Researcher: The target, a bacterial BrnT family toxin, poses a mixed chemical problem: a binder has to cover hydrophobic side chains on a helix and nearby strands while accommodating the polar and charged groups around them.

The target sequence is: MDFEWDENKRLRNLDKHNIDFAVATEVFQDQERIETEDTREDYGEERIQVIGMAKPGILFVVYTERNSGNSYRLISARRANRKERAIYNSMLGQ

The starting minibinder, 88 residues long, is: SKKERKKRIKRIAKYFRDVAEKYVVDEETKEEVKKLIKERAEKEDNIREAILFFARLVKEGVQGEPDPNIRSLLIRLASKIAKKLIAQ

Here is the predicted structure of the unmutated complex.
Amino acid sequence: MDFEWDENKRLRNLDKHNIDFAVATEVFQDQERIETEDTREDYGEERIQVIGMAKPGILFVVYTERNSGNSYRLISARRANRKERAIYNSMLGQ
Amino acid sequence: SKKERKKRIKRIAKYFRDVAEKYVVDEETKEEVKKLIKERAEKEDNIREAILFFARLVKEGVQGEPDPNIRSLLIRLASKIAKKLIAQ
Repeated sequence: MDFEWDENKRLRNLDKHNIDFAVATEVFQDQERIETEDTREDYGEERIQVIGMAKPGILFVVYTERNSGNSYRLISARRANRKERAIYNSMLGQ
Repeated sequence: SKKERKKRIKRIAKYFRDVAEKYVVDEETKEEVKKLIKERAEKEDNIREAILFFARLVKEGVQGEPDPNIRSLLIRLASKIAKKLIAQ
């Protein structure tokens, strides 16, 4: 899987959330990640929200598919909040 | 055996009742979902059908969650739990 992003967005995200997109790609190696499509509005592209584990901890990442599903374009990445972490951990607690 | 399947269905039902207890915000809805799960577990013999039914009830129960991002994640959580249990 190839990853891409707008470099200016990467720098803004790093400044705002202290999460580098390069590190955020680690969530896609997490088989326990939870993904949901964002269909609340027509964004002109499909956006997918994912909660997954990376080195800094559980992250919330927004991305879109490009090149017919051959690459993921990262839009934003931040640490998961308390509710999101609880949901992620509930899946592990079966 | 029929005994082992029934015991497993009841254990799975408890798991989904615990999920409903934690994530269904409306108290009346929460208690109704838990009740329906328990009642179905007493009479259901098919593990797959039981899991799908319990997951559907939890998904319906979490519709009252006001944050649409959290609501979507809870629906996906229920689906993912069901998938893992069916694969066992």

Modeller: These structures and binding effects, however plausible, are computed rather than measured. Each candidate is compared with the parent, meaning the best design so far.

Researcher: What does L73Y do in the binder's fourth helix?

Modeller: Predicted affinity is far lower. L73 rests against target T36, I51 and I87, whereas the tyrosine candidate has no reliable pose. The ring is probably too bulky for this space between strands and helix.

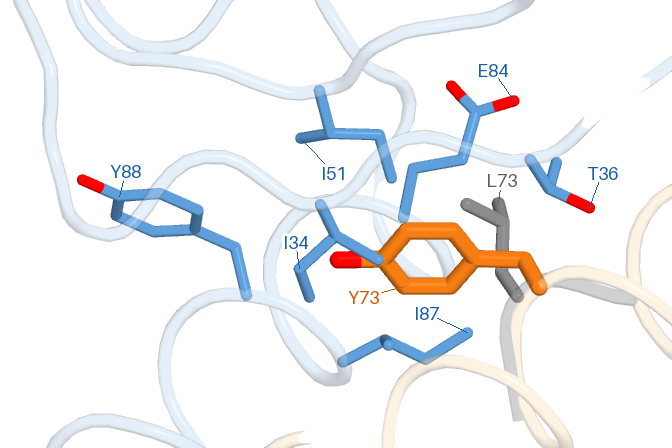
L73Y is overlaid on the parent's pose, with the old side chain gray, the new one orange and target residues, including T36, I51 and I87, blue. Each close-up shows one of several predicted models, with close polar atoms joined by dashes; some don't hold up in repeat predictions, and the text doesn't count them.

Researcher: And E65K, in a binder loop?

Modeller: It scores far below the parent. E65 forms a salt bridge with target K83, and with lysine the binder's placement becomes uncertain, plausibly because attraction turns into repulsion.

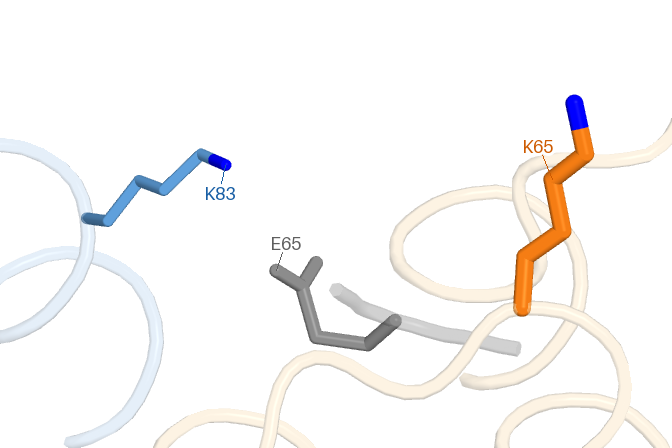
E65K is overlaid on the parent's pose beside target K83.

Researcher: What about R76S, in helix 4?

Modeller: This replacement is predicted to improve binding greatly, and the candidate becomes the parent. Serine gives up arginine's packing against target I34 but keeps the hydrogen bond to the E35 backbone. A short side chain may make that bond without having to confine a long, flexible one.

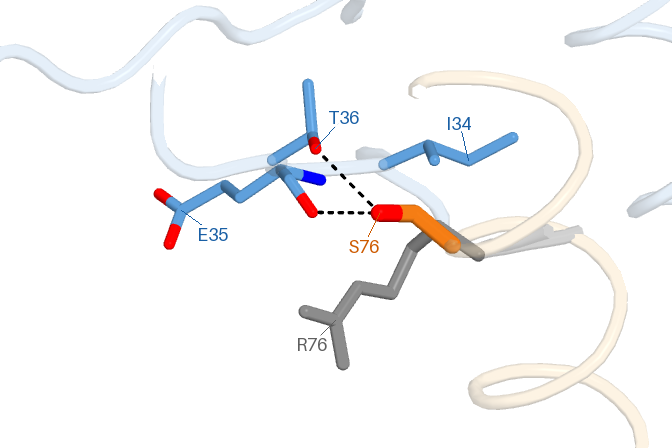
R76S is shown with target I34, E35 and T36.

Researcher: How do L77N and K80W fare together on that helix?

Modeller: The predicted effect is strongly negative. In the parent, L77 contacts target I34, I87, S90 and M91, while K80 hydrogen-bonds to the target backbone at Q31 and R33. No dependable complex emerges, and either burying a polar amide or losing lysine's bonds could be responsible.

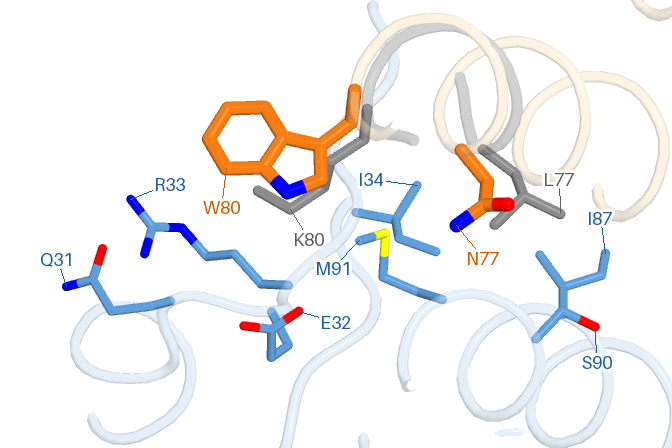
L77N and K80W are overlaid on the parent's pose near target Q31, R33, I87 and M91.

Researcher: And K80E alone?

Modeller: Predicted affinity is lower. Glutamate still touches target M91 but loses both backbone bonds and the packing against E32 and R33. It cannot donate hydrogen bonds to carbonyls as lysine does, which likely matters here.

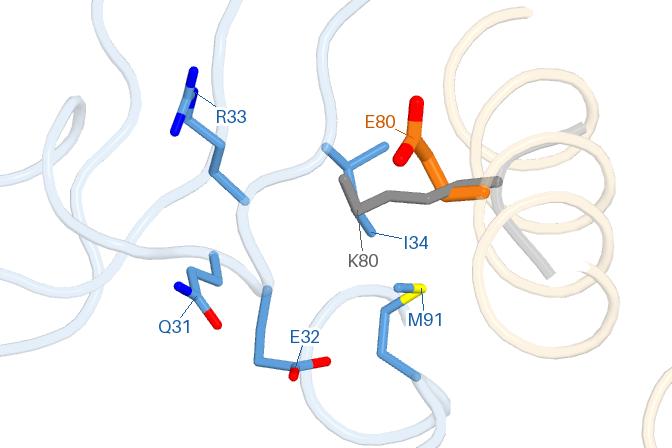
K80E is shown with target Q31, E32, R33 and M91.

Researcher: Back in the loop, what does E65D do?

Modeller: It scores below the parent. E65 only grazes target K83 in this parent, and aspartate makes no lasting target contact. The charge is unchanged, so shorter reach may be the cause.

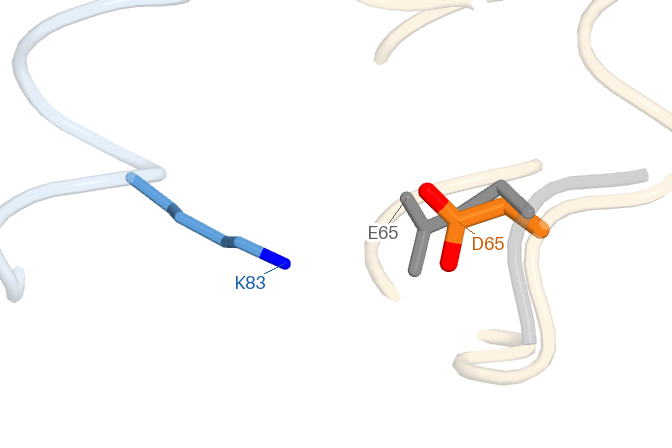
E65D is shown beside target K83.

Researcher: What happens with L77H in helix 4?

Modeller: It is predicted to impair binding severely, leaving no trustworthy pose. A polar ring seems poorly suited to leucine's place among target I34, I87 and M91.

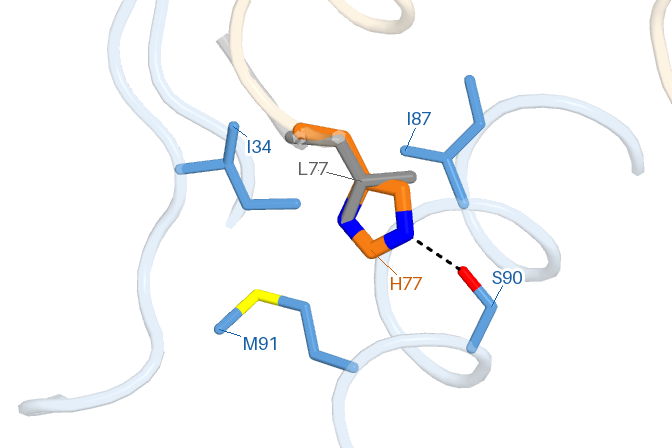
L77H is shown with target I34, I87, S90 and M91.

Researcher: And Y23E in helix 1, with L73K in helix 4?

Modeller: Predicted affinity is much lower. Y23 normally lies against target I87 and hydrogen-bonds to S90 and the A86 backbone, while L73 also covers I87. This candidate cannot be placed reliably. Charges around a hydrophobic patch are probably costly, though their effects cannot be separated.

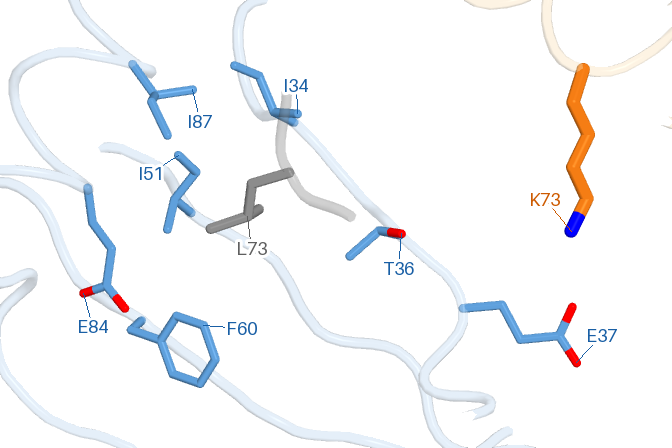
L73K is overlaid on the parent's pose near target T36, I51 and I87.

Researcher: What about S72V, in helix 4?

Modeller: The predicted effect is negative. Valine touches target T36 as serine does, but the binder's L73 loses its own contact with that threonine. The branched side chain may crowd its neighbour.

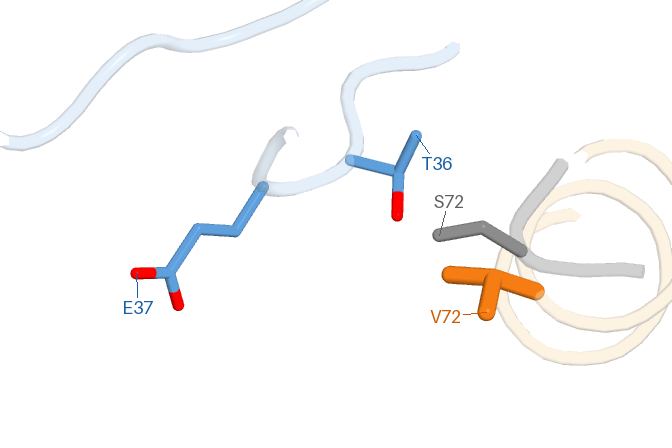
S72V is shown with target T36 and E37.

Researcher: How does Y23H fare?

Modeller: It scores far above the parent and is carried forward. Histidine loses the bond to the target's A86 backbone, but packs against A86 and I87 and still hydrogen-bonds to S90. Binder Y15 gains a bond to the target's M91 backbone and contact with G93, and binder I81 now reaches M91. The smaller ring may let both binder helices settle more snugly.

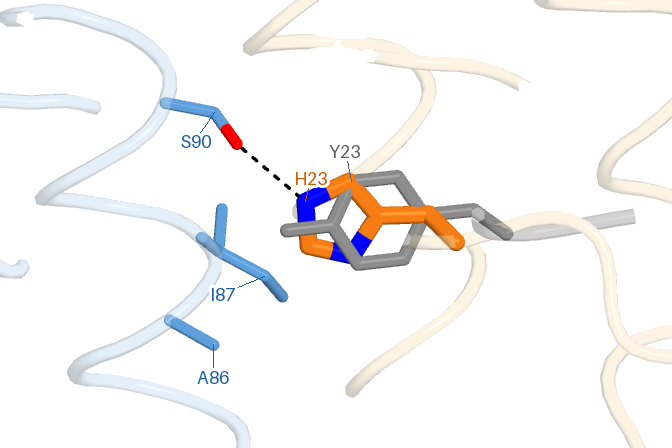
Y23H is shown with target A86, I87 and S90.

Researcher: And L77I with K80Q?

Modeller: Together they are predicted to impair binding greatly. Isoleucine keeps leucine's partners, while glutamine trades the target backbone bonds at Q31 and R33 for one at E35. Binder S72 and K84 also lose packing against target T36 and M91, respectively. Altered shape and lost charge could both contribute.

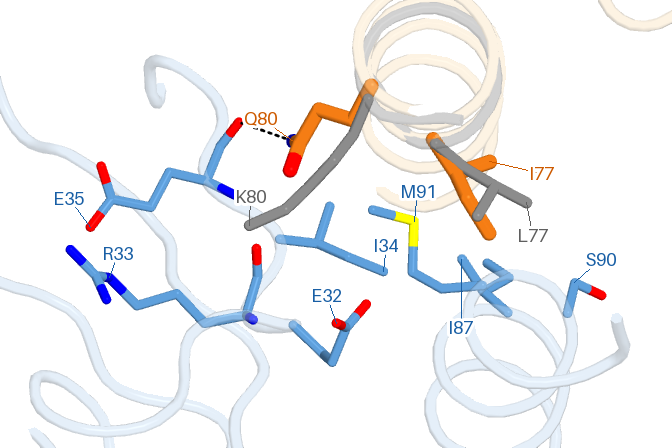
L77I and K80Q are shown with target I34, E35, I87 and M91.

Researcher: What do L74P and K80A do, both in helix 4?

Modeller: Predicted affinity is far lower, with no convincing pose. L74 contacts target I87 in the parent. Proline may distort the helix, and alanine cannot make lysine's hydrogen bonds, so neither can be singled out.

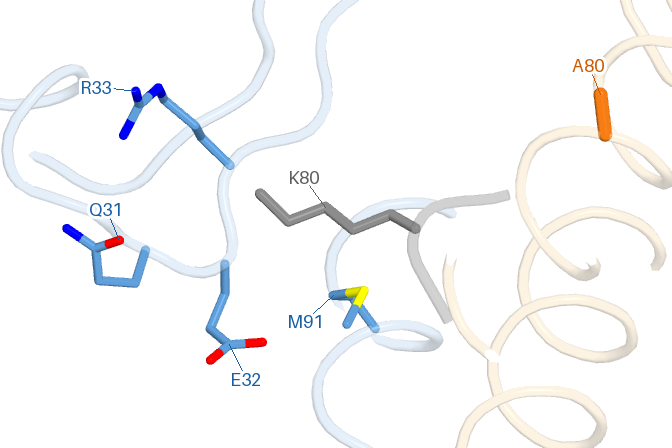
K80A is overlaid on the parent's pose near target Q31, E32, R33 and M91.

Researcher: And H23W with K80W?

Modeller: That candidate scores far below the parent, and its binding geometry is unresolved. Tryptophan could overcrowd histidine's place by target A86 and S90, disrupt lysine's bonds to the target loop, or both.

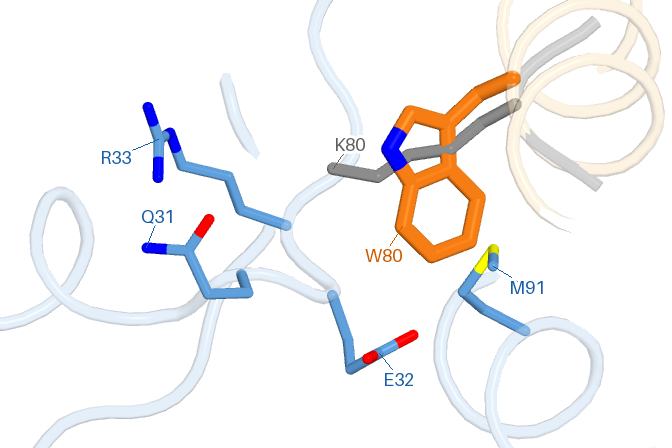
K80W is overlaid on the parent's pose beside target Q31, E32, R33 and M91.

Researcher: What about S72G and I81M, along helix 4?

Modeller: The predicted effect is about neutral, so the parent stays. Glycine loses serine's hydrogen bond to target T36, and methionine only brushes S90 and M91. Binder N69 and L73 gain packing against target Q49 and I34, respectively, while binder K84 loses target M91. These shifts may cancel.

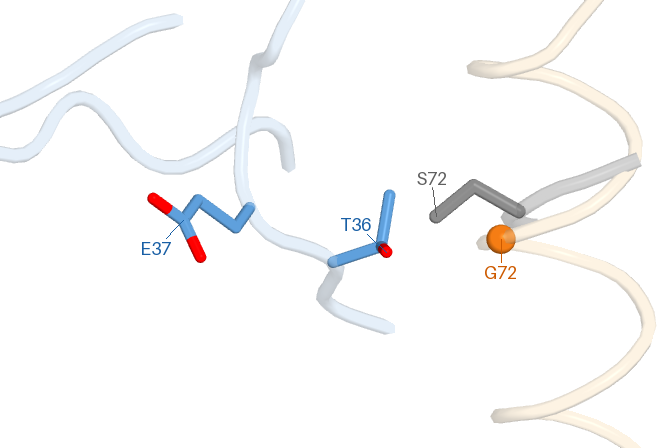
S72G is shown with target T36 and E37.

Researcher: How does L77V compare?

Modeller: Its predicted affinity is much lower. Valine keeps target I34, I87 and M91 but no longer reaches S90, and binder Y15 and K84 lose their interactions with M91. Hydrophobicity alone appears insufficient without leucine's length and shape.

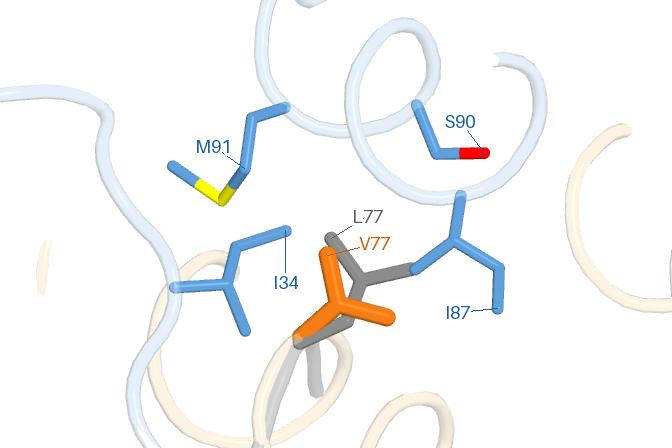
L77V is shown with target I34, I87, S90 and M91.

Researcher: And N69T with S72G, early in helix 4?

Modeller: Predicted affinity is higher, and both replacements enter the parent. Threonine keeps asparagine's hydrogen bond to target Q49 and adds packing against Q49 and F60. Glycine scarcely meets target T36, binder L73 gains target I34, and binder K80 loses its packing against target R33. Threonine's methyl group may help, but no candidate isolates it.

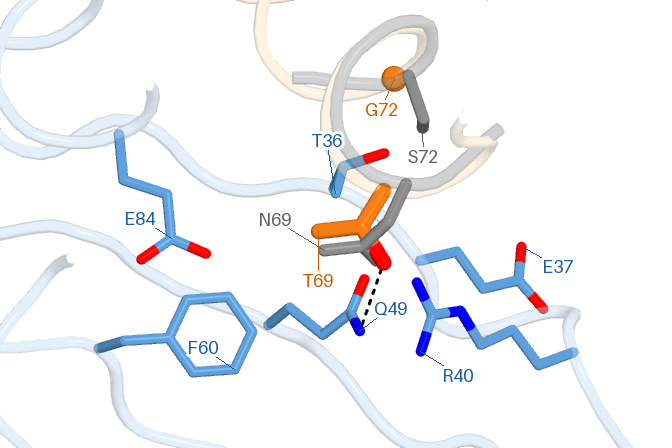
N69T and S72G are shown with target T36, Q49 and F60.

Researcher: What does T69D do?

Modeller: It is predicted to impair binding. Aspartate keeps target Q49 and gains a salt bridge with R40, but loses F60 and sits near negatively charged D38. Repulsion and lost packing probably outweigh the new pairing.

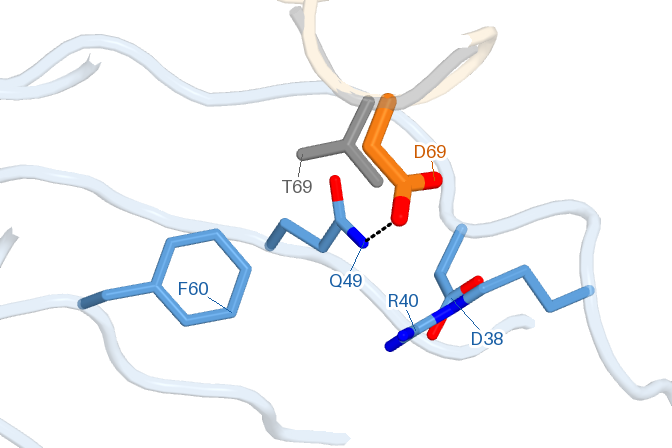
T69D is shown with target D38, R40, Q49 and F60.

Researcher: And D67L in the loop, with L77I?

Modeller: The predicted effect is strongly negative, and no pose is dependable. D67 has no persistent target contact, whereas L77 sits in the hydrophobic patch. Both candidates carrying L77I fare badly, which casts suspicion on isoleucine's branching, although each includes another replacement.

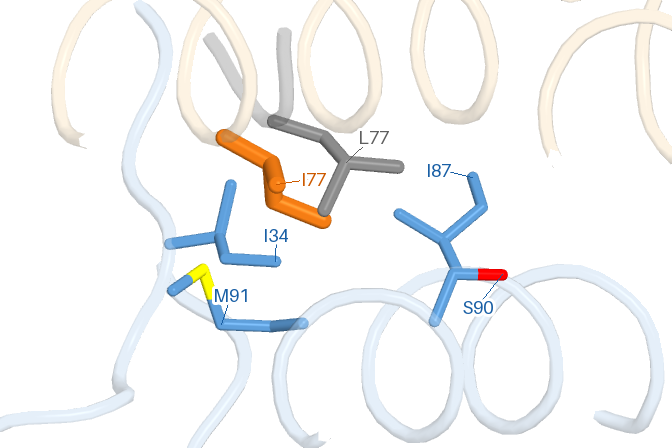
L77I is overlaid on the parent's pose near target I34, I87, S90 and M91.

Researcher: What about K7E in helix 1, with S76G?

Modeller: The pair scores below the parent. Neither residue at binder position 7 steadily contacts the target. Glycine loses serine's bond to the target's E35 backbone, and binder T69 and L73 lose some packing, although binder G72 and K80 gain contacts. The missing serine bond is a plausible cause, but K7E may contribute.

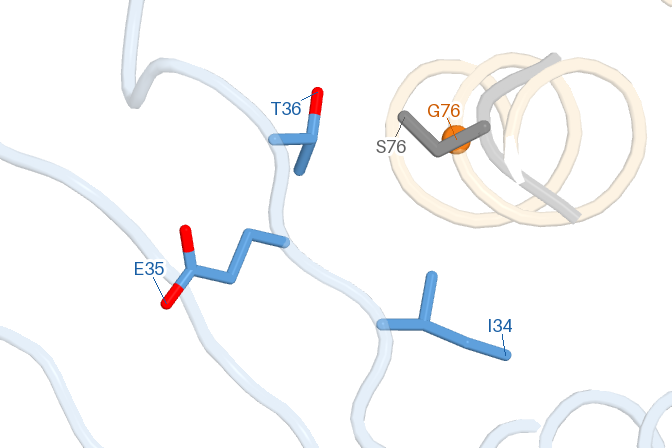
S76G is shown with target I34, E35 and T36.

Researcher: Which design ranks highest overall?

Modeller: The one carrying Y23H, N69T, S72G and R76S. Its predicted affinity is far higher than the starting design's, and its interface is modelled with confidence.

Its sequence is: SKKERKKRIKRIAKYFRDVAEKHVVDEETKEEVKKLIKERAEKEDNIREAILFFARLVKEGVQGEPDPTIRGLLISLASKIAKKLIAQ

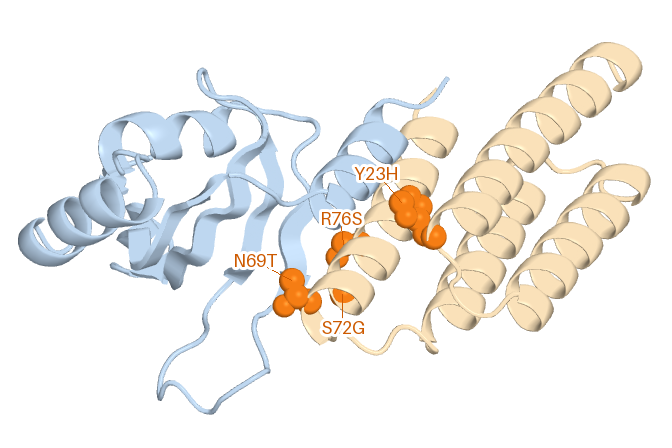
The final complex shows the target in pale blue and the binder in pale orange, with side chains that differ from the start as orange spheres.

Researcher: So what does this target want from a binder?

Modeller: The predictions favor a hydrophobic face on helix 4, with leucines at 73 and 77 covering target I34, I51, I87 and M91, supported by binder I70, L74 and I81. Facing the strands, they favor compact residues: serine at 76 for its backbone bond, and threonine at 69 paired with glycine at 72. On helix 1, histidine at 23 and tyrosine at 15 engage the target's helix and tail. At the edges, lysine suits position 80 and glutamate suits 65, while binder K84 pairs with target E32.

The predictions argue against reversing the charge at binder position 65 or 80, and against tyrosine at 73, valine at 72, aspartate at 69, and polar or shorter side chains at 77.